# Editing a nanobody against a bacterial DUF4926 protein

A methionine, with its flexible, sulfur-bearing side chain, sits on one of the strands of this site on a bacterial DUF4926 domain-containing protein. All structures and binding effects here come from computation, and nothing has been measured.

Target sequence: MELPCDVLLHNSLIGLKGTAGTLVRINEAGYYEVDLTFGDKTHRVMLPIADTVVIEREPQPAGIEADFEIER

Starting nanobody: QLQLVESGGGLVQAGGSLRLSCTASGRTFAMGWFRQGPGKEREFVASILWGEDNTYYADSVKGRFTISRDNAKNTLYLQMNSLKSEDTAVYYCAKLRFLIVDFPEALAKAVDVWGKGTRVTVSS

Predicted starting complex, target first:
Amino acid sequence: MELPCDVLLHNSLIGLKGTAGTLVRINEAGYYEVDLTFGDKTHRVMLPIADTVVIEREPQPAGIEADFEIER
Amino acid sequence: QLQLVESGGGLVQAGGSLRLSCTASGRTFAMGWFRQGPGKEREFVASILWGEDNTYYADSVKGRFTISRDNAKNTLYLQMNSLKSEDTAVYYCAKLRFLIVDFPEALAKAVDVWGKGTRVTVSS
Repeated sequence: MELPCDVLLHNSLIGLKGTAGTLVRINEAGYYEVDLTFGDKTHRVMLPIADTVVIEREPQPAGIEADFEIER
Repeated sequence: QLQLVESGGGLVQAGGSLRLSCTASGRTFAMGWFRQGPGKEREFVASILWGEDNTYYADSVKGRFTISRDNAKNTLYLQMNSLKSEDTAVYYCAKLRFLIVDFPEALAKAVDVWGKGTRVTVSS
């Protein structure tokens, strides 16, 4: 996977449910660095790899079933 | 449920120094310090990514406070120098579920586990 790349993110701890973003770096210390847009601004967010599902995004559907969960 | 136990609080004169400690157990992604002054809401002070050396500070403490960690002891530290009366607060250690750079007001919502707090009083 070449970085940066467009991704879909799932992390129930913060309410990311197939959320579009840009994966900028995978840090071997155990986190993803992503750019996410919420509100009208893009933020750099550090997400723990252990709690985050990252799906590389393509211009067309890849035929992969994605599980999205709603959590408060 | 995991508990975080802070220590090192106390009474100190303005201009003085204190070092706070917080012992954690279990898996840790990121940790931080928050504080709540008299009649105020709890506010972010500093955070650190546990894996390596990315540290973040509130503007009000930059240059005076240093967050650090000791992996062998699984312990978080806050070195507080050049203390001012406005630093008087209960200081809380916290485990974070995630970190947002440059959006510290959202970091309280990132907290997984809060510590019990340790009181710091800075006399003038």

Residues are numbered sequentially along each chain, not by an antibody scheme. Every edit is to the binder, and each candidate is built from and compared with the incumbent, the best design so far.

## R97P

Binder Arg97 becomes proline. Its contacts are unknown, since the starting design has no reliable placement on the target. The predicted effect is that binding gets neither stronger nor weaker, and the start remains the incumbent. The candidate is also unplaced, so contacts offer no explanation.

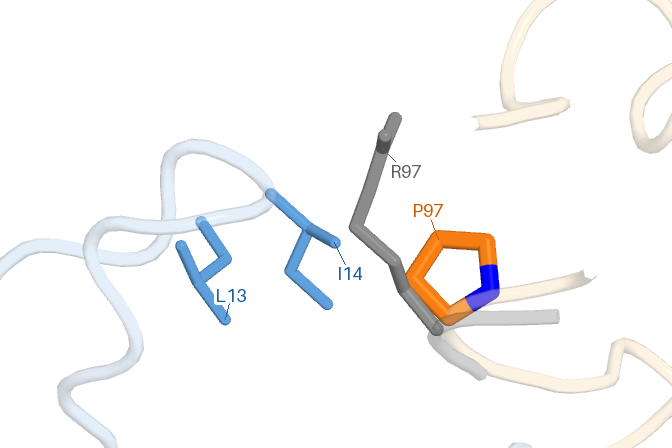
R97P near target Leu13 and Ile14, with the old side chain gray, the new one orange and target residues blue. These views use one predicted model apiece and draw its polar contacts as dashes; the text goes by what most predictions agree on, which may be fewer bonds.

## F29Y, G51Y and I100L

Binder Phe29 and Gly51 become tyrosines and Ile100 becomes leucine; none has established contacts. All told, this candidate is predicted to bind more weakly and is dropped. Its placement is uncertain, and so is the cause.

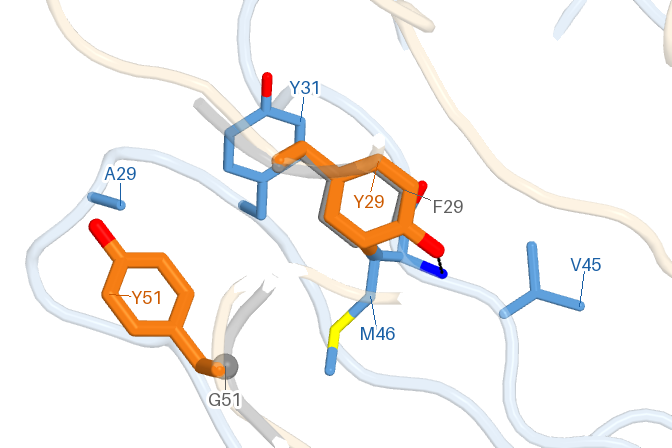
F29Y and G51Y near target Ala29, Tyr31, Val45 and Met46, with the old binder laid onto the new pose.

## F29Q and N54I

Binder Phe29 turns polar and Asn54 hydrophobic, again with no known partners. With these edits, modelled binding appears diminished, and the incumbent stays. No dependable interface emerges to show why.

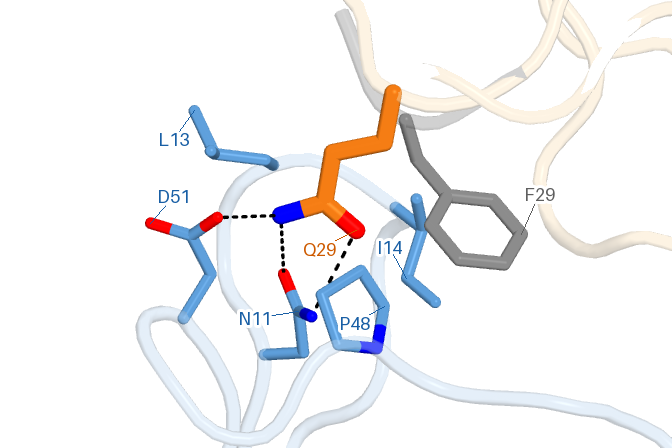
F29Q near target Leu13, Ile14 and Pro48, with the old binder laid onto the new pose.

## E52D

Binder Glu52, so far without a defined partner, is shortened by one methylene. Predicted affinity comes out far ahead, making this the incumbent. The nanobody now settles onto the target, where Asp52 rests against target Ala29 and Tyr31 and hydrogen-bonds to the tyrosine. The shorter acid probably makes that bond while fitting closely against the surface.

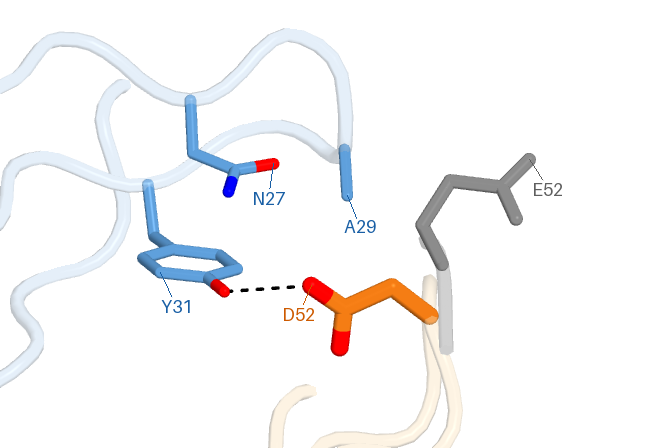
E52D beside target Asn27, Ala29 and Tyr31.

## G51S

Binder Gly51, which only grazes target Ala29, becomes serine. The computed outcome is flat for binding, so glycine stays. Ser51 lies against target Ala29 and hydrogen-bonds to its backbone, a gain perhaps cancelled by the cost of shedding water.

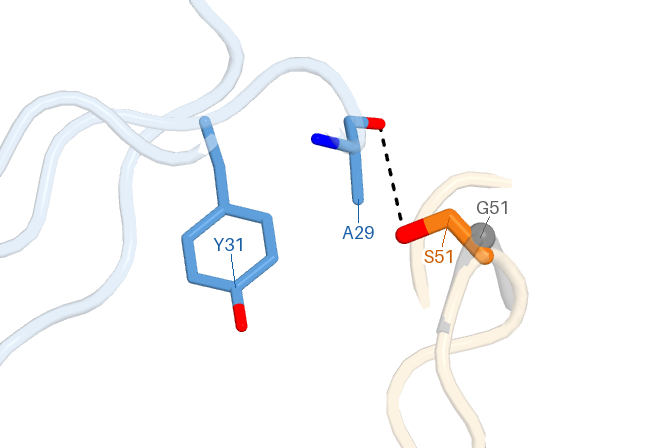
G51S beside target Ala29 and Tyr31.

## A108R

Binder Ala108, with no lasting target contact, becomes arginine. With A108R installed, the nanobody is expected to be an equivalent binder, and the edit is not kept. Arg108 finds no steady partner either, which may explain the tie. Elsewhere, binder Phe103 gains contact with target His43, and binder Phe98 loses target Leu47.

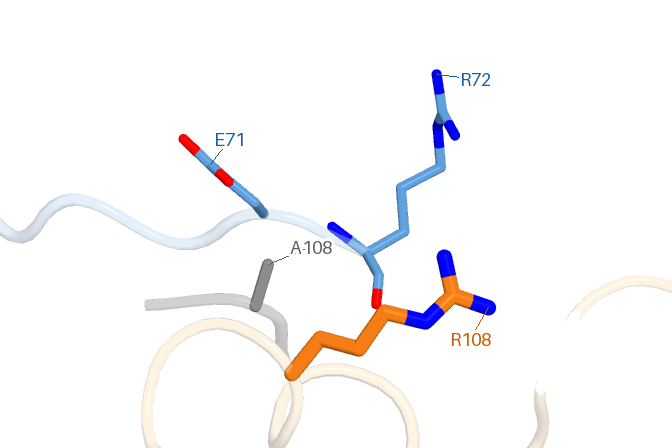
A108R with target Glu71 and Arg72.

## F29Y and P104N

Binder Phe29, nestled among target Tyr31, Met46, Leu47 and Pro48, becomes tyrosine. Binder Pro104, which skims target Phe38 and His43, becomes asparagine. The predicted effect is much weaker binding, and both are discarded. The nanobody loses its defined placement, possibly from a hydroxyl in a nonpolar patch, a loop loosened by losing proline, or both.

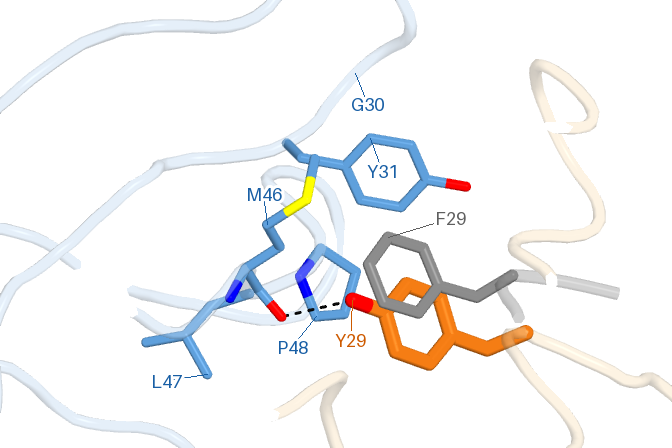
F29Y among target Tyr31, Met46, Leu47 and Pro48.

## D52E, Y56M and E105D

Before these edits, binder Asp52 contacts target Ala29 and Tyr31, binder Tyr56 leans on target Met46, and binder Glu105 has no steady partner. All told, the candidate is predicted to bind far more weakly and is dropped. Glu52 keeps the hydrogen bond to target Tyr31 but loses the packing, while Met56 and Asp105 make no stable contact. This fits a preference for the shorter acid, though the other edits may contribute.

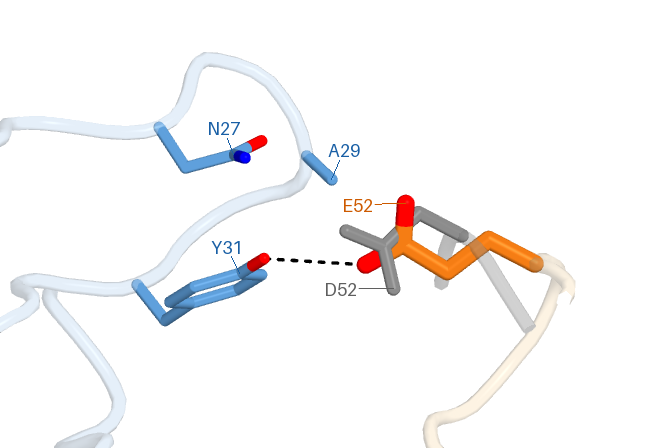
D52E beside target Asn27, Ala29 and Tyr31.

## L49I, N54S and L99V

Binder Leu49 lies against target Tyr31 and Met46, and binder Asn54 brushes that tyrosine. Binder Leu99 contacts the same methionine, and their backbones hydrogen-bond. With L49I, N54S and L99V present, modelled binding appears enhanced, and all three join the incumbent. Each keeps its predecessor's contacts, while binder Phe29 loses target Leu47, so contacts do not explain the gain. Beta-branched isoleucine and valine may steady an extended backbone, but no edit is isolated.

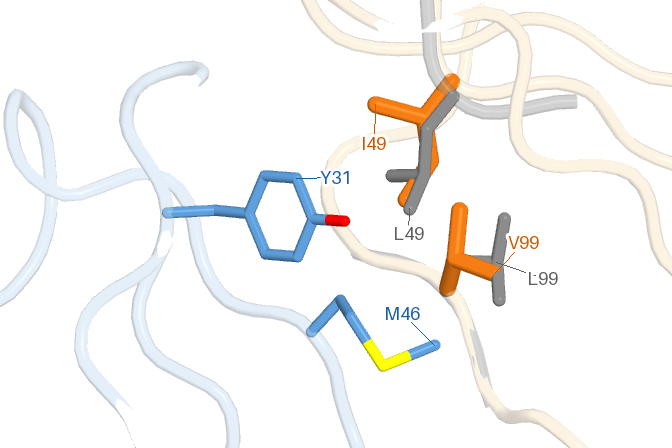
L99V and L49I beside target Tyr31 and Met46.

## F29Y

Binder Phe29, now against target Tyr31, Met46 and Pro48, gains a hydroxyl as the sole edit. Predicted affinity comes out far behind the incumbent's, so phenylalanine stays. The candidate has no reliable placement, suggesting that this patch lacks either room or a polar partner for the hydroxyl.

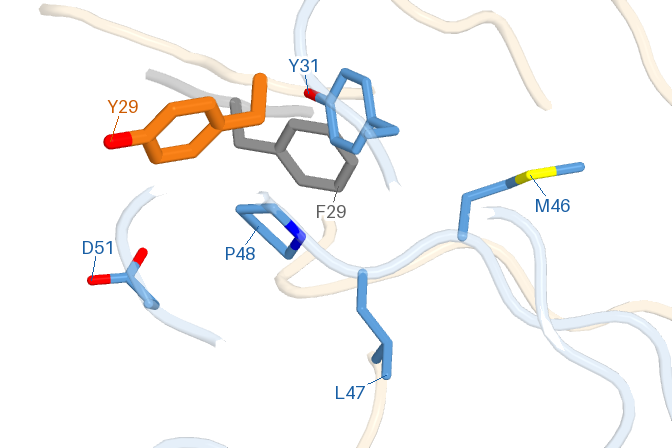
F29Y among target Tyr31, Met46, Leu47, Pro48 and Asp51.

## F29V and R97D

Binder Phe29, on that same patch, shrinks to valine, and binder Arg97, against target Ile14, reverses charge. The computed outcome is strongly negative for binding, and neither is kept. Val29 retains the ring's partners and Asp97 forms a salt bridge with target Arg72, but the nanobody shifts. Binder Arg27, Phe98 and Val101 gain contacts with target Glu28, Leu13 and His43, respectively. These apparently cannot offset binder Asp52 leaving target Ala29 and Tyr31.

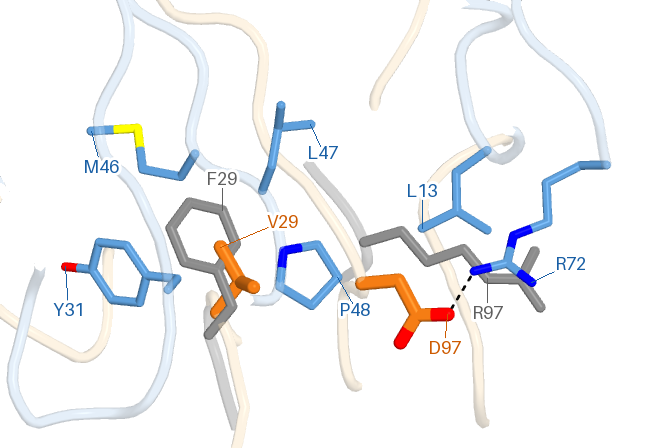
F29V and R97D near target Tyr31, Met46, Pro48 and Arg72, with the old binder laid onto the new pose.

## D52P and D102I

Binder Asp52, the partner of target Ala29 and Tyr31, becomes proline. Binder Asp102, in faint contact with target His43, becomes isoleucine. With both installed, the nanobody is expected to be a far inferior binder, and the incumbent stands. No dependable placement remains. Proline cannot reproduce the aspartate's hydrogen bond, a plausible cause, although D102I may share the blame.

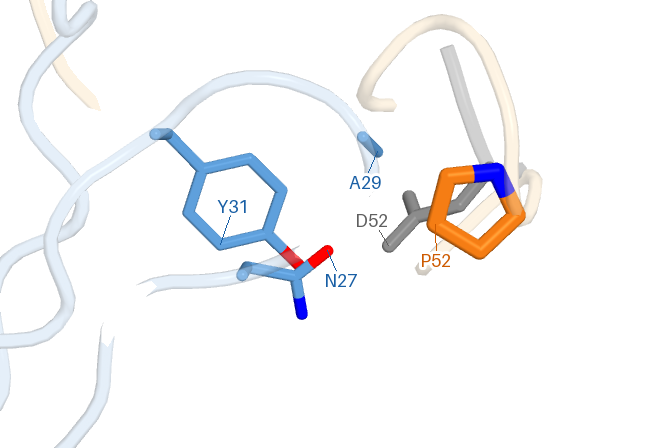
D52P near target Asn27, Ala29 and Tyr31, with the candidate laid onto the earlier design's pose.

## F29W, D102W and K109L

Tryptophans replace binder Phe29, on target Tyr31, Met46 and Pro48, and binder Asp102, which grazes target His43. Leucine replaces binder Lys109, which just reaches target Ile14. The predicted effect is that binding gets much weaker, and the set is dropped. The nanobody no longer docks convincingly. The larger ring may crowd position 29, but the three effects cannot be separated.

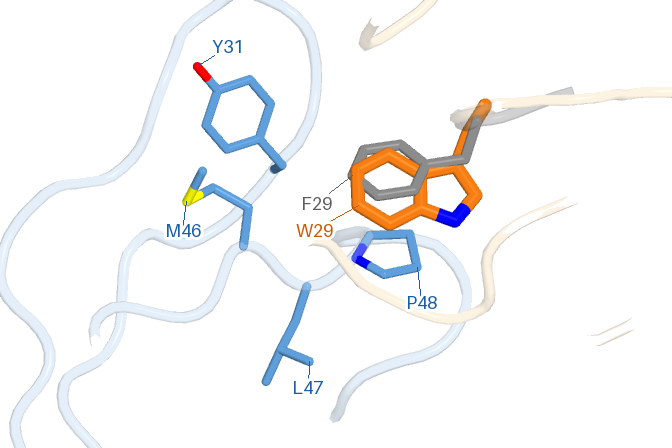
F29W among target Tyr31, Met46, Leu47 and Pro48.

## I100V

Binder Ile100, against target His43 and Val45, loses a methyl group. All told, the candidate is predicted to bind about the same, and isoleucine stays. Val100 keeps both partners, so that methyl seems dispensable.

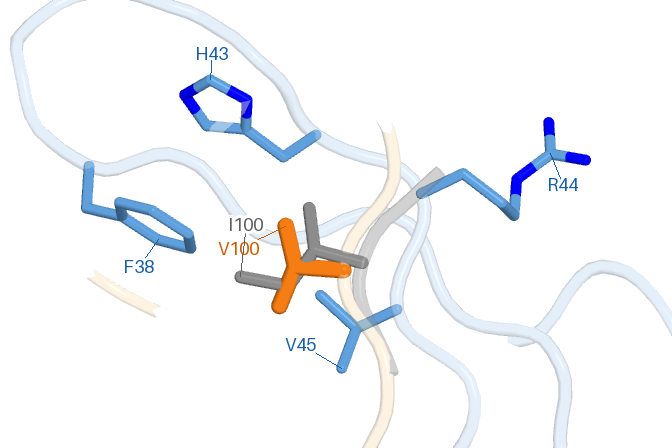
I100V beside target Phe38, His43, Arg44 and Val45.

## V99I

Binder Val99, which touches target Met46 and pairs with its backbone, gains a methyl group. With V99I present, modelled binding appears unaffected, and valine stays. Ile99 preserves both interactions, which probably matter more than the extra bulk. Binder Tyr56 loses target Met46 and binder Ile100 loses target Val45, without evident net cost.

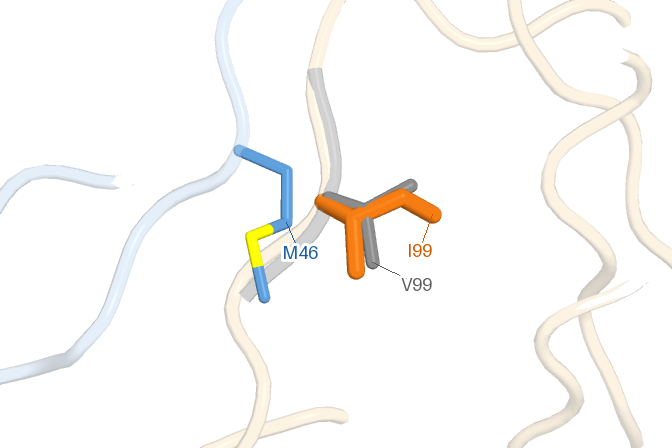
V99I beside target Met46.

## A106D and L107N

Binder Ala106 and Leu107, neither in steady contact with the target, become aspartate and asparagine. Predicted affinity comes out ahead, and both enter the incumbent. Asp106 forms a salt bridge with target Lys41, and both touches and hydrogen-bonds to target His43, while Asn107 stays unengaged. Binder Asp102 now lies against target His43 and Arg44, bonding to the latter's backbone. Binder Tyr56 and Ile100 lose target Met46 and Val45, respectively. An acid facing this basic strand plausibly explains the gain, though L107N may help indirectly.

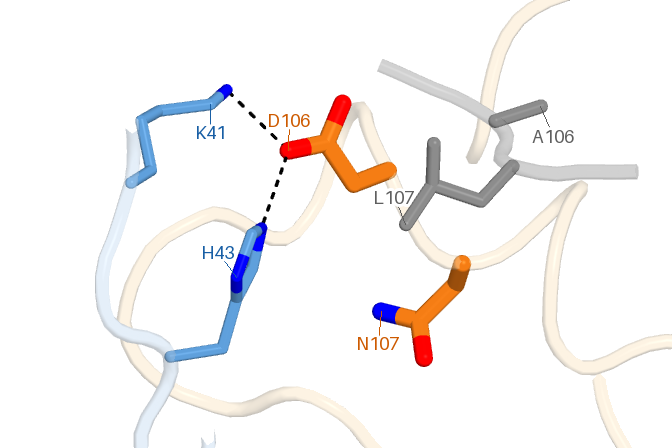
A106D and L107N near target Lys41 and His43, with the old binder laid onto the new pose.

## D53G, R97P and F103D

Before these edits, binder Asp53 has no steady partner, binder Arg97 rests on target Ile14, and binder Phe103 covers target Lys41 and His43. The computed outcome is strongly negative for binding, and the incumbent stays. Gly53 remains unengaged, Pro97 still meets target Ile14, and Asp103 trades packing for a salt bridge with target Lys41. Binder Val99 loses its packing against target Met46, and binder Asp106 its hydrogen bond to target His43. The new ion pair probably cannot repay these losses, and glycine or proline may also disturb the backbone.

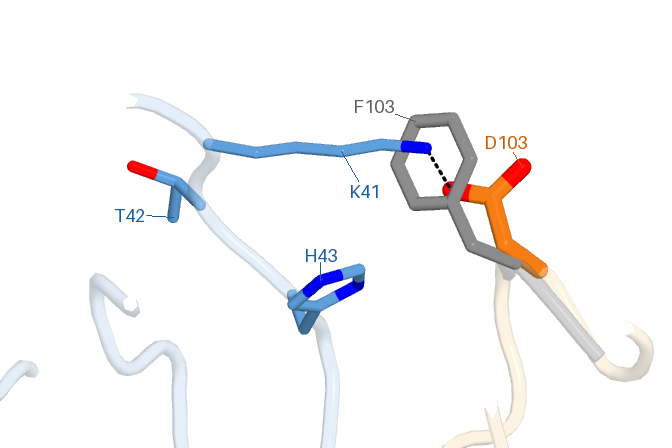
F103D beside target Lys41, Thr42 and His43.

## I49V, D106Y and K109E

Binder Ile49 spans target Tyr31 and Met46, binder Asp106 holds target Lys41 and His43, and binder Lys109 now lacks a steady contact. With I49V, D106Y and K109E installed, the nanobody is expected to be a much poorer binder, and none is kept. Val49 reaches only target Tyr31, while Tyr106 and Glu109 engage nothing steadily. Binder Asp102 and Phe103 lose packing against target Arg44 and Lys41, respectively, although binder Tyr56 regains target Met46. The lost salt bridge and thinner packing may both contribute.

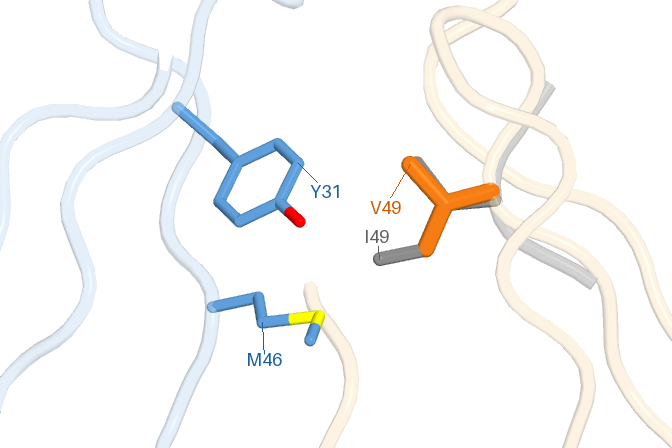
I49V beside target Tyr31 and Met46.

## The final design: L49I, E52D, N54S, L99V, A106D and L107N

The best design overall is the candidate that adds A106D and L107N. It has a confidently modelled interface and is predicted to bind far better than the start.

Final sequence: QLQLVESGGGLVQAGGSLRLSCTASGRTFAMGWFRQGPGKEREFVASIIWGDDSTYYADSVKGRFTISRDNAKNTLYLQMNSLKSEDTAVYYCAKLRFVIVDFPEDNAKAVDVWGKGTRVTVSS

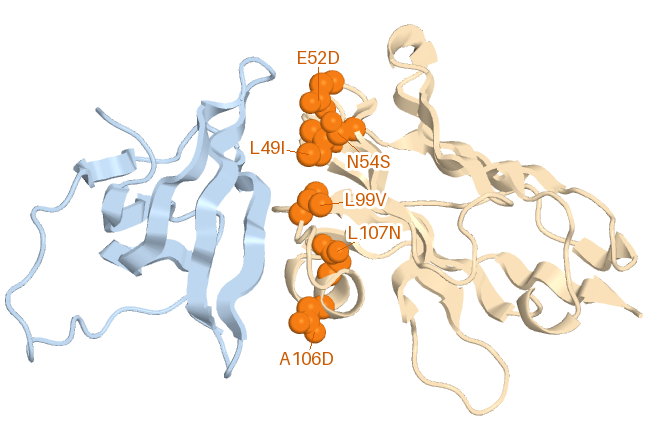
The final complex, with the target pale blue, the binder pale orange and side chains that differ from the start as orange spheres.

## What this target wants

The predictions favor close nonpolar packing around target Tyr31 and Met46, supplied by binder Phe29 and Ile49. Beside them they favor a short acid, binder Asp52, which both packs and hydrogen-bonds at target Tyr31. E52D is the only gain traced to a single edit.

They also favor backbone pairing of binder Val99 and Val101 with target Met46 and Arg44, respectively. Valine and isoleucine serve about equally at binder positions 99 and 100. Binder Arg97 and Phe98 cover target Ile14. Along the basic stretch of target Lys41, His43 and Arg44, the favored design combines the ring of binder Phe103 with the acids Asp102 and Asp106.

The clearest choices to avoid on the binder are tyrosine at 29 and glutamate at 52. Other replacements at 29, proline at 52, valine at 49, aspartate at 97 or 103 and tyrosine at 106 are suspect, but appear only alongside other edits. A new hydrogen bond or salt bridge does not guarantee better predicted binding, particularly when existing packing is lost.